The target is an exonuclease domain-containing protein from Euteleostomi.

Target sequence: MILRILAGKVVVGHAIYNDFKALKYFHPKELTRDTSKIPLLNRRGGFPENVAISLKRLVKELLHKDIQVGKSGHSSVEDARATMELYKVVEAEWEQHLLLNPEQE

Starting nanobody sequence, numbered consecutively like the target: QVKLEESGGGLVQAGGSLRLSCAASERLYGVTQMAWFRQAPGAEREFVAVIYEKADVAYYADSVKGRFTISRDNAKVTVYLQMNNLKREDTAVYFCAVKASPNPRNLRKKKLYWGQGTQVTVSS

The predicted pose of the binder on its target:
């Protein structure tokens, strides 16, 4: 069911490895864009490149927006939209990087 | 030996269009991405566009978004670049690149193959 929806698609998410692991699902690394694992996003936000930075912090620094505002909750729709906007900041440069670096994880 | 061959370059007036093609001399295996780059005189090679073989998803440099379209032919390793509304700054040698396996028995090991380039010159 979910495997058919995701098969062959580029999936953009933040810390999405944890969701895939919980679902016991493997998505090809070449088709996965995990914004928690893109060093270029950290660098542009002024964060250490090898540390996972929260979606809220990256969005604040790079998009100048506050998400997850208010009591107690994350909206999955808000988070997904913010993650897509965040990826677009580095999209051209990161896709070039993936093409040129054959030993990418 | 696999060679990539570009065609379709030439001289065109600003505002005009060109369509570039790139074909492999023989079958490549496990193709994942096909791409275009360009290099203007005295500049470093610049990314233009990439398309994923399976996902039919393309990504573009900001400088060409909305004007250029990358596409491919699944039946053979052929990648195209439709260039519309050409500007003088688009003048460059255009190179195709294909990420594929040189060995049909080991599709996990990929190599990036490059073409020789085709000149595109945009005049005012």
């Amino acid at each position: 069911m979910i495997l058919r929806i995701l098969a062959g698609k580029v999936v953009v998410g933040h810390a999405i490895y944890n969701d895939f692991k919980a679902l016991k699902y493997f998505h090809p690394k070449e088709l996965t864009r995990d914004t928690s694992k893109i060093p270029l996003l950290n660098r542009r936000g002024g964060f250490p490149e090898n540390v996972a930075i929260s979606l809220k912090r990256l969005v604040k620094e790079l998009l100048h927006k506050d998400i997850q505002v208010g009591k107690s909750g994350h909206s999955s729709v808000e988070d997904a939209r913010a993650t897509m906007e965040l990826y677009k900041v580095v999209e051209a440069e990161w896709e070039q990087h993936l093409l040129l670096n054959p030993e990418q994880e | 030996q696999v060679k990539l061959e570009e065609s379709g370059g030439g001289l065109v007036q600003a505002g005009g269009s060109l369509r570039l093609s790139c074909a492999a001399s023989e079958r490549l295996y496990g193709v994942t991405q096909m791409a275009w780059f360009r290099q203007a005189p005295g500049a470093e090679r610049e990314f233009v566009a990439v398309i994923y073989e399976k996902a039919d998803v393309a990504y573009y440099a900001d400088s060409v978004k909305g004007r250029f379209t990358i596409s491919r032919d699944n039946a053979k390793v052929t990648v195209y670049l439709q260039m519309n509304n050409l500007k003088r700054e688009d003048t460059a040698v255009y190179f195709c690149a294909v990420k594929a396996s040189p060995n049909p028995r080991n599709l996990r090991k990929k190599k990036l193959y490059w073409g020789q380039g085709t000149q595109v010159t945009v005049s005012s």

All structures here are computed, and each effect on binding is a judgement drawn from a predicted interface rather than a measurement.

The first mutant, Y59L, replaces a CDR2 tyrosine that lies against the target's E91 and E95. The predicted verdict is a loss, and the starting design remains the incumbent. The mutant has no reliable pose, but a plausible reading is that leucine cannot match the broad ring as a cover for these two helical glutamates.

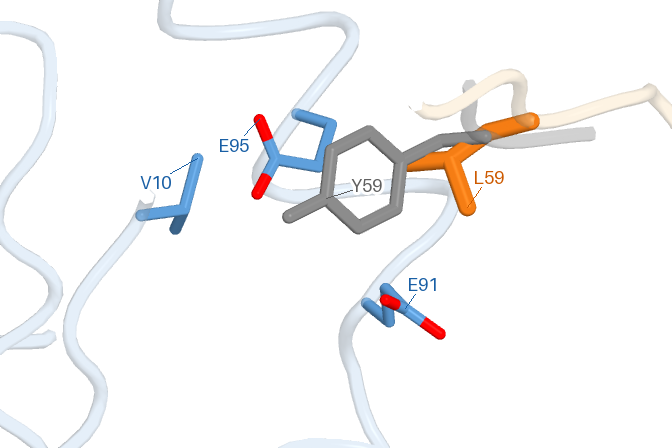
Y59L beside target V10, E91 and E95, with the old side chain in gray, the new one in orange and target residues in blue. Each close-up shows one of several predicted models, with close polar atoms joined by dashes; a bond that most other predictions lack is treated as absent in the text.

A55E alters a CDR2 alanine that only grazes target G8. The modelled interface is plausibly as stable as before, so the substitution is not kept. The glutamate rests on target K9 without forming a salt bridge, which may be why the complementary charge brings nothing.

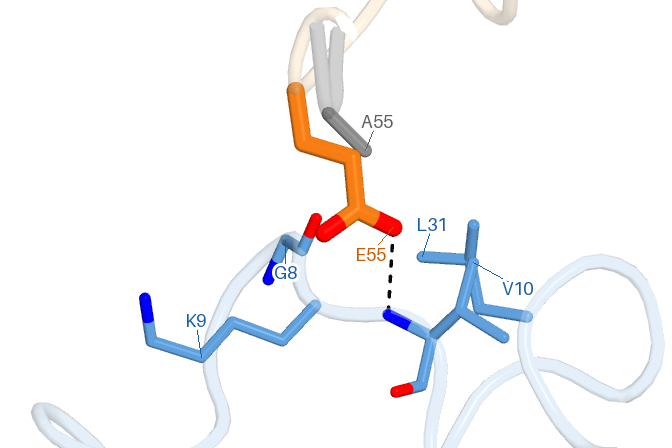
A55E with target G8, K9, V10 and L31.

Q33M changes a CDR1 glutamine that sits against target L99. It is predicted to impair binding severely, and no dependable pose emerges. Methionine might seem the natural partner for a leucine, so the result suggests that the shape or polar amide of glutamine matters more than hydrophobicity.

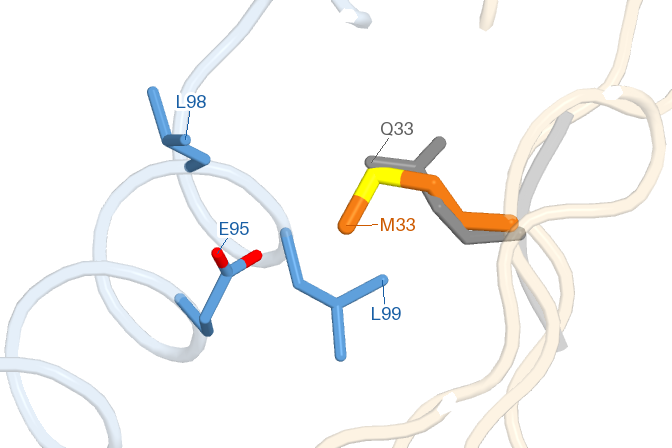
Q33M with target E95, L98 and L99.

Q33F+V50W enlarges two residues, in CDR1 and CDR2, that both touch target L99. Predicted affinity falls steeply, and the nanobody cannot be placed with confidence. Two aromatic rings may overcrowd the space around one leucine, although their effects cannot be separated.

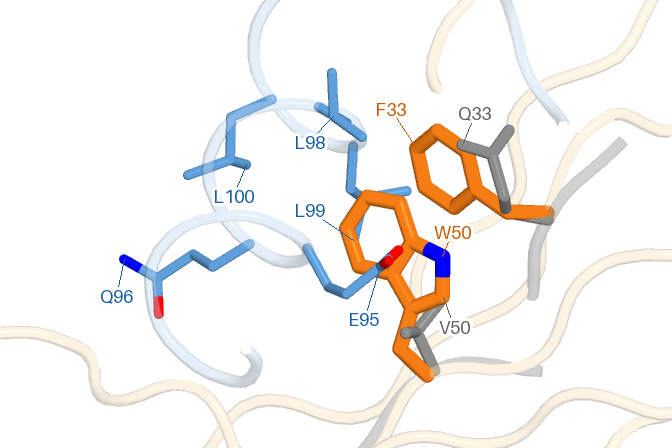
Q33F+V50W laid onto the incumbent's pose, with target E95, Q96, L98, L99 and L100.

L107P falls in CDR3, at a leucine with no lasting target contact. The mutant's predicted grip neither tightens nor loosens, and the incumbent stands. Proline also stays clear of the target, and the loop apparently tolerates its restricted backbone.

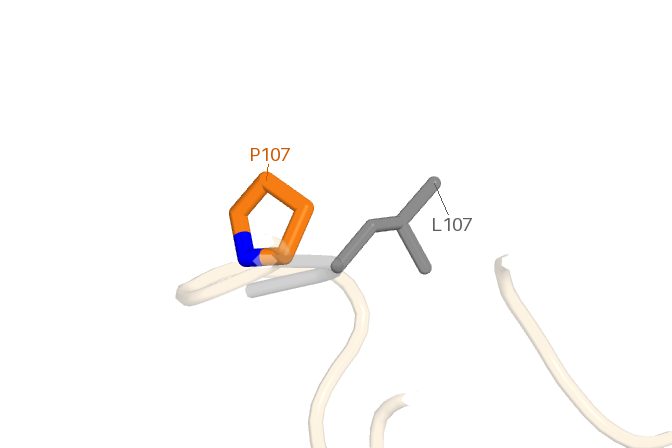
L107P, with no target residue near enough to draw.

P102E replaces the nanobody's own P102, another CDR3 residue without a steady partner. The prediction is no change in binding. The glutamate finds no partner either, and a new contact between framework F47 and target A92 is not enough to displace the incumbent.

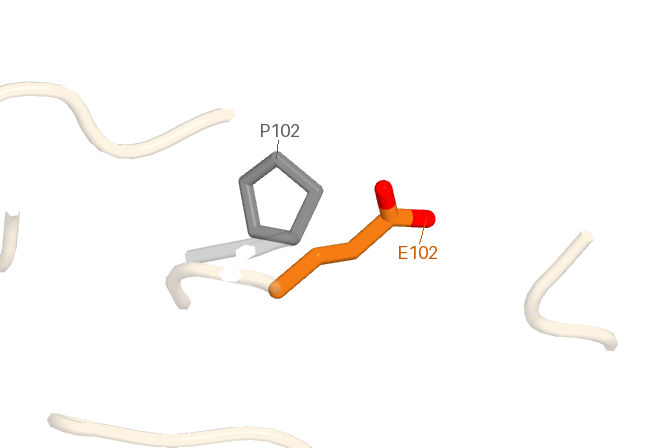
P102E, with no target residue in drawing range.

V50L+L112I pairs two conservative substitutions: V50 touches target L99, while L112 in CDR3 touches both L99 and L100. The computed verdict is neutral, and neither is retained. Both new residues meet L99, I112 loses L100, and the nanobody's Y59 gains a hydrogen bond to target E95. This hydrophobic patch seems to accept modest aliphatic reshaping.

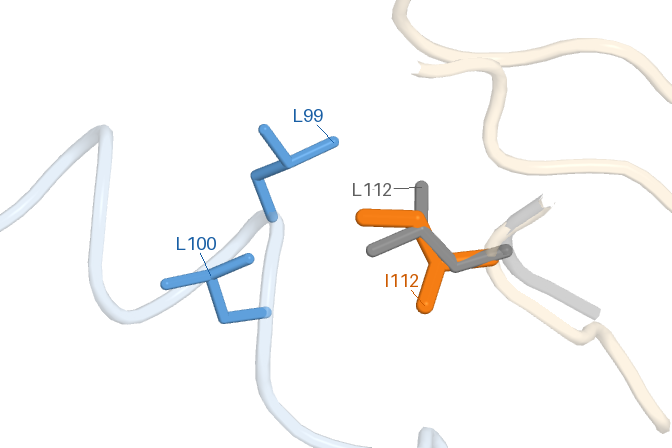
L112I with target L99 and L100.

K109E reverses a charge in CDR3, where the lysine has no persistent contact. The predicted interface is about as stable as before, leaving the incumbent in place. The glutamate is equally unengaged, so charge here appears to matter little.

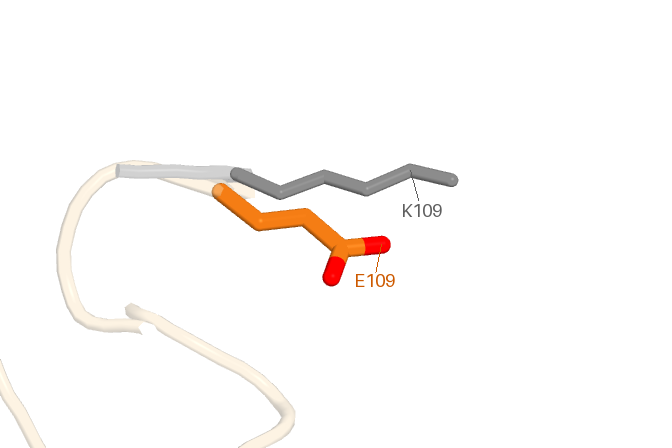
K109E, with no target residue close enough to show.

Y52V removes a CDR2 tyrosine that hydrogen-bonds to target R33 and E95. It is predicted to improve binding, and the mutant becomes the incumbent. Valine merely brushes target V10, E30, L31, R33 and E95, but the nanobody's A55 now rests on target K9, and F47 on target A92. A smaller side chain may let CDR2 settle more closely, outweighing the lost hydrogen bonds.

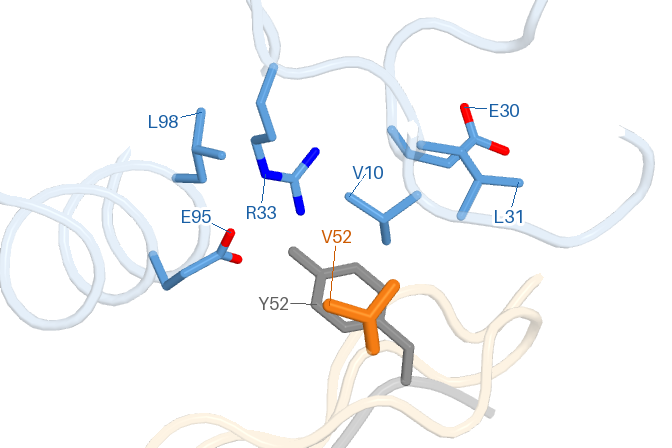
Y52V with target V10, E30, L31, R33, E95 and L98.

V57R+K99V changes a CDR2 valine that has no steady contact in this incumbent, and a CDR3 lysine that lies on target L99 and hydrogen-bonds to the backbone of target L98, L99 and N101. Affinity is expected to increase, and both substitutions are carried forward. R57 reaches target V10, and V99 keeps the contact with L99. The nanobody's A35 also joins L99, while its K54 meets target L31. Longer reach at 57 or a more hydrophobic setting for L99 could be responsible, but neither is tested alone.

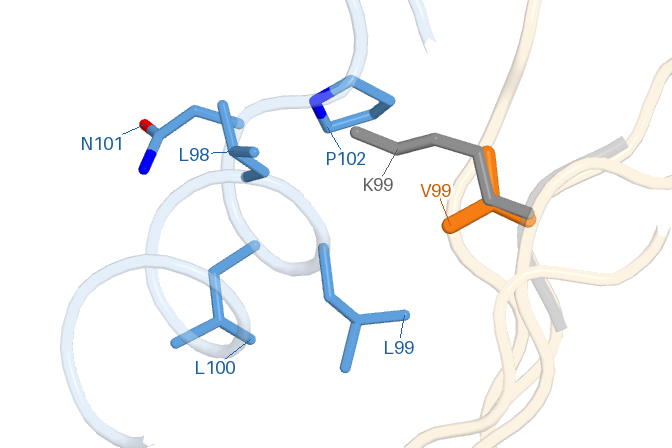
K99V with target L98, L99, L100, N101 and P102.

Q33N+K110H shortens the glutamine on target L99 and replaces a CDR3 lysine that skims target P102 and E103. The modelled grip loosens drastically, leaving no trustworthy pose. K110H may contribute, but this is the third large predicted loss among mutants lacking Q33, consistent with a need for both its length and its amide.

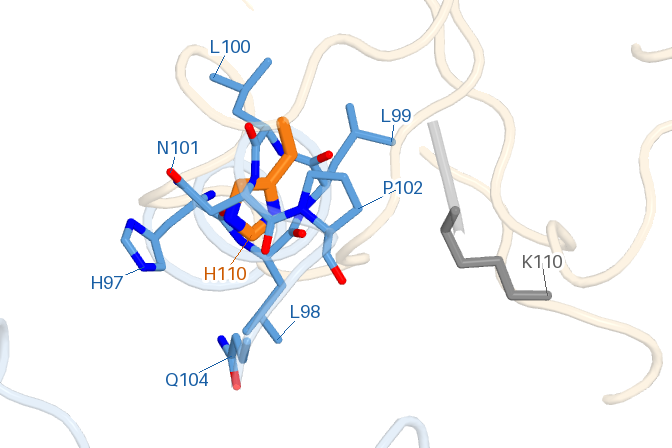
K110H laid onto the incumbent's pose, with target residues H97 to P102 and Q104.

E53W exchanges a CDR2 glutamate that has no regular target contact. The result is a better predicted binder, which becomes the incumbent. Tryptophan makes no steady contact itself, but the neighbouring K54 moves from target L31 to E30, with which it forms a salt bridge. The benefit may be indirect, through loop shape or the removal of a negative charge; the contacts do not settle it.

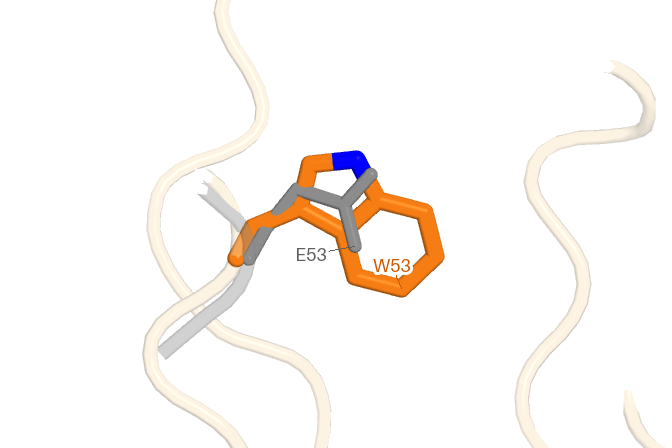
E53W, with no target residue near enough to appear.

A55S+L112V alters the alanine resting on target K9 and the leucine spanning target L99 and L100. The predicted verdict is a heavy loss, with no credible pose. Valine may be too short to cover the leucines where isoleucine sufficed, though the serine could share the cost.

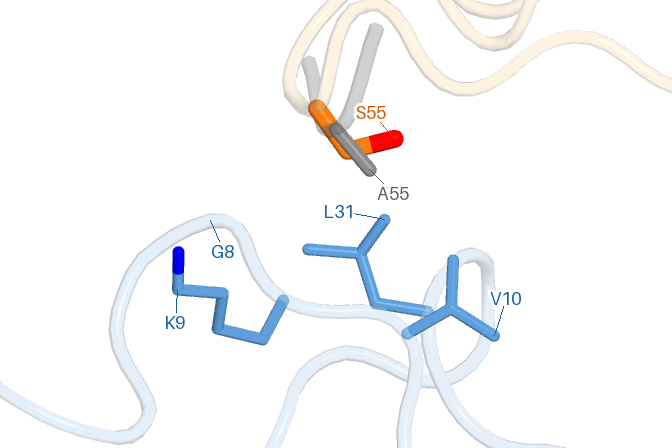
A55S with target G8, K9, V10 and L31.

R57Y replaces the arginine lying on target V10. The modelled interface is plausibly far less stable. Tyrosine keeps V10 and hydrogen-bonds to target E91 and E95, and other contacts appear, including a salt bridge from the nanobody's D56 to target K9. However, Q33 loses target L99, F37 loses target L100 and K54 loses target E30. The ring seems to shift the nanobody toward new polar partners at the expense of its hold on the leucines.

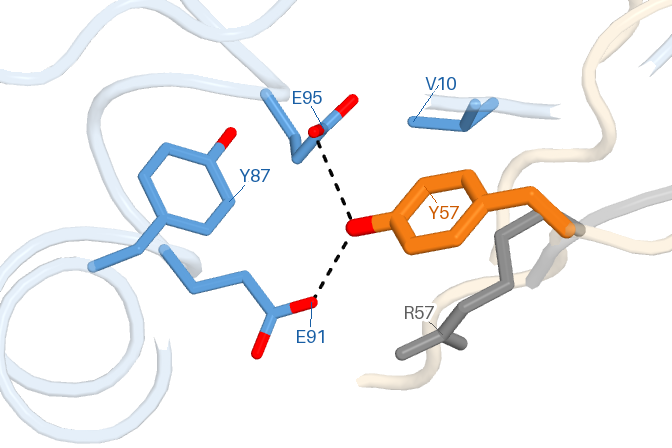
R57Y with target V10, Y87, E91 and E95.

A55S+R108N again changes the alanine on target K9, now alongside a CDR3 arginine with no stable contact. The pair is expected to impair binding, and the incumbent stays. Serine still touches K9 and asparagine engages nothing, while K54 comes away from target E30. Both mutants carrying A55S are predicted losses, which casts suspicion on the hydroxyl without isolating it.

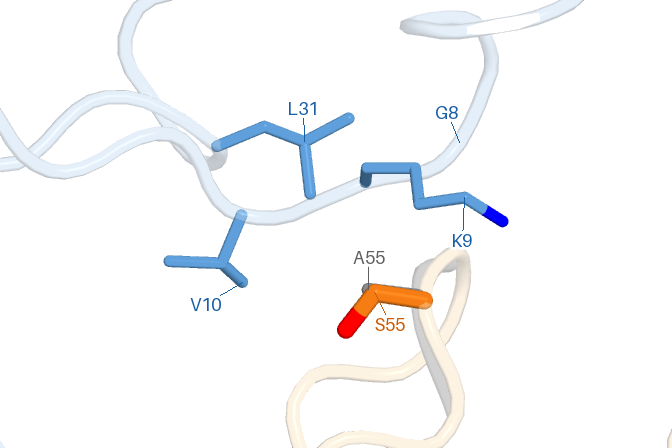
A55S near target G8, K9, V10 and L31.

R108K changes that same unengaged arginine while preserving its charge. Predicted affinity stays put, and the substitution is dropped. Lysine makes no steady contact, and K54 again ceases to rest on target E30, so that loss alone is unlikely to explain the previous result.

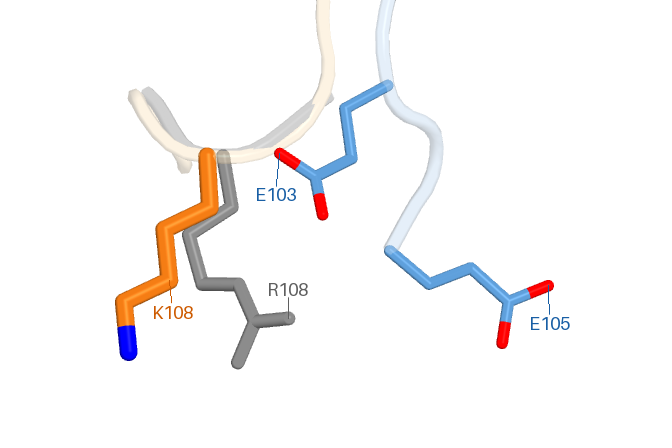
R108K with target E103 and E105.

K54Q removes the CDR2 lysine that lies against target E30 and forms a salt bridge with it. The computed grip is neither tighter nor looser, so K54 stays. Glutamine rests on target L31 instead, while the nanobody's R108 gains target E105 and its V99 loses target P102. The salt bridge appears dispensable, as exposed ion pairs competing with water often are.

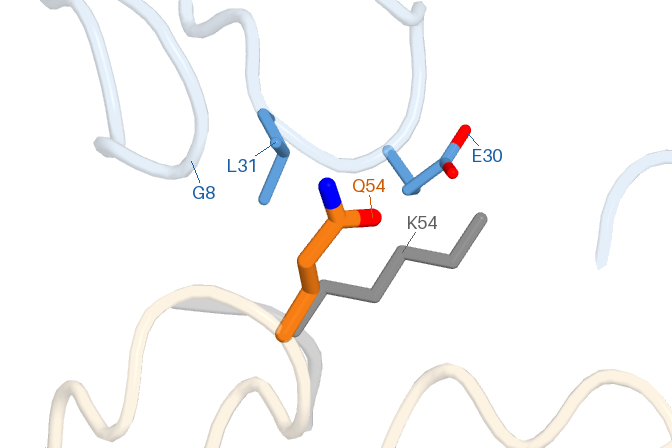
K54Q with target G8, E30 and L31.

Y59N returns to the tyrosine covering target E91 and E95. The prediction is a much worse binder. Asparagine touches both glutamates and target A92, and hydrogen-bonds to E91. The nanobody's R57 gains a salt bridge to E91 and its Q33 a hydrogen bond to the E95 backbone, while K54 leaves target E30. Since both leucine and asparagine fare poorly, the tyrosine ring probably supplies a fit that extra polar bonds cannot replace.

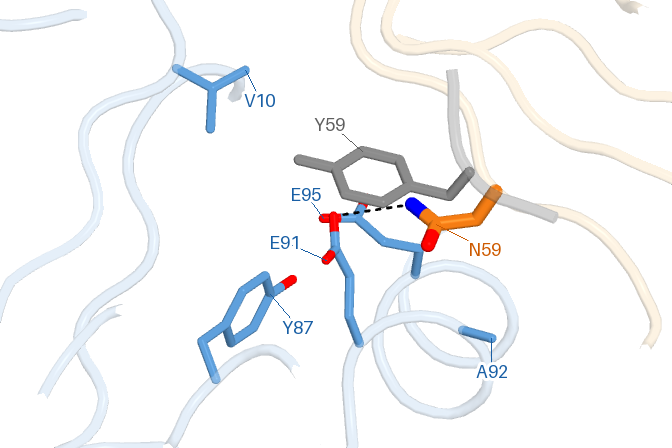
Y59N with target V10, Y87, E91, A92 and E95.

R57K exchanges the arginine on target V10 for another long, basic residue. The predicted verdict is neutral, and the incumbent is retained. Lysine also lies on V10, suggesting that a flexible, positively charged chain serves here without the guanidinium group.

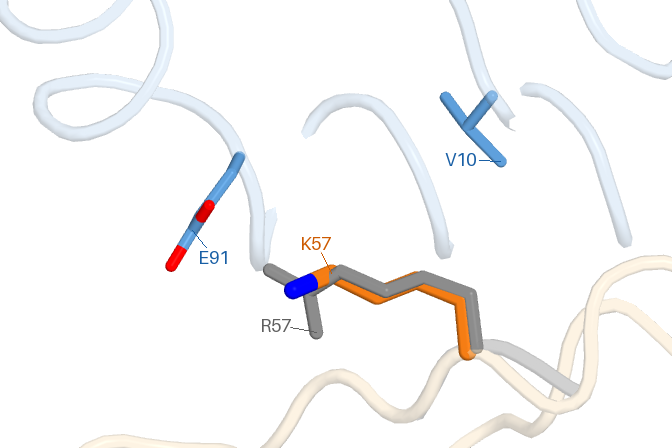
R57K with target V10 and E91.

The best design overall is therefore Y52V+E53W+V57R+K99V, with a confidently modelled interface and far better predicted binding than the starting nanobody.

Final sequence: QVKLEESGGGLVQAGGSLRLSCAASERLYGVTQMAWFRQAPGAEREFVAVIVWKADRAYYADSVKGRFTISRDNAKVTVYLQMNNLKREDTAVYFCAVVASPNPRNLRKKKLYWGQGTQVTVSS

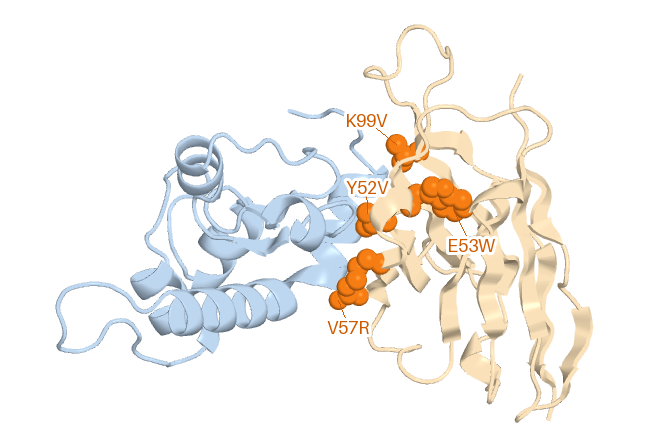
The final complex, with the target in pale blue, the nanobody in pale orange and the side chains that differ from the start as orange spheres.

The predictions favor a binder that encloses the target's helical L99 and L100. In this nanobody, Q33, A35, F37, V99 and L112 surround L99, while F37, L112 and W114 cover L100, and F37 and F47 meet target Q96. This surface is largely hydrophobic, yet position 33 appears to need glutamine, and position 112 is safest as leucine or isoleucine. Along the same helix, target E91 and E95 are best covered by tyrosine at 59.

At the target's K9 and V10, the favored CDR2 has a small valine at 52, alanine at 55 and arginine or lysine at 57. Tryptophan is preferred to glutamate at 53, apparently indirectly. The salt bridge from K54 to target E30 seems optional, and the single substitutions tried at nanobody positions 102, 107, 108 and 109 make little predicted difference.

The models argue against replacing Q33 or Y59, placing tyrosine at 57 and, less certainly, crowding target L99 with aromatic rings, shortening L112 or introducing serine at 55. Additional hydrogen bonds are a poor guide on this target, where preserving the fit around the two leucines and along their helix appears to count for more.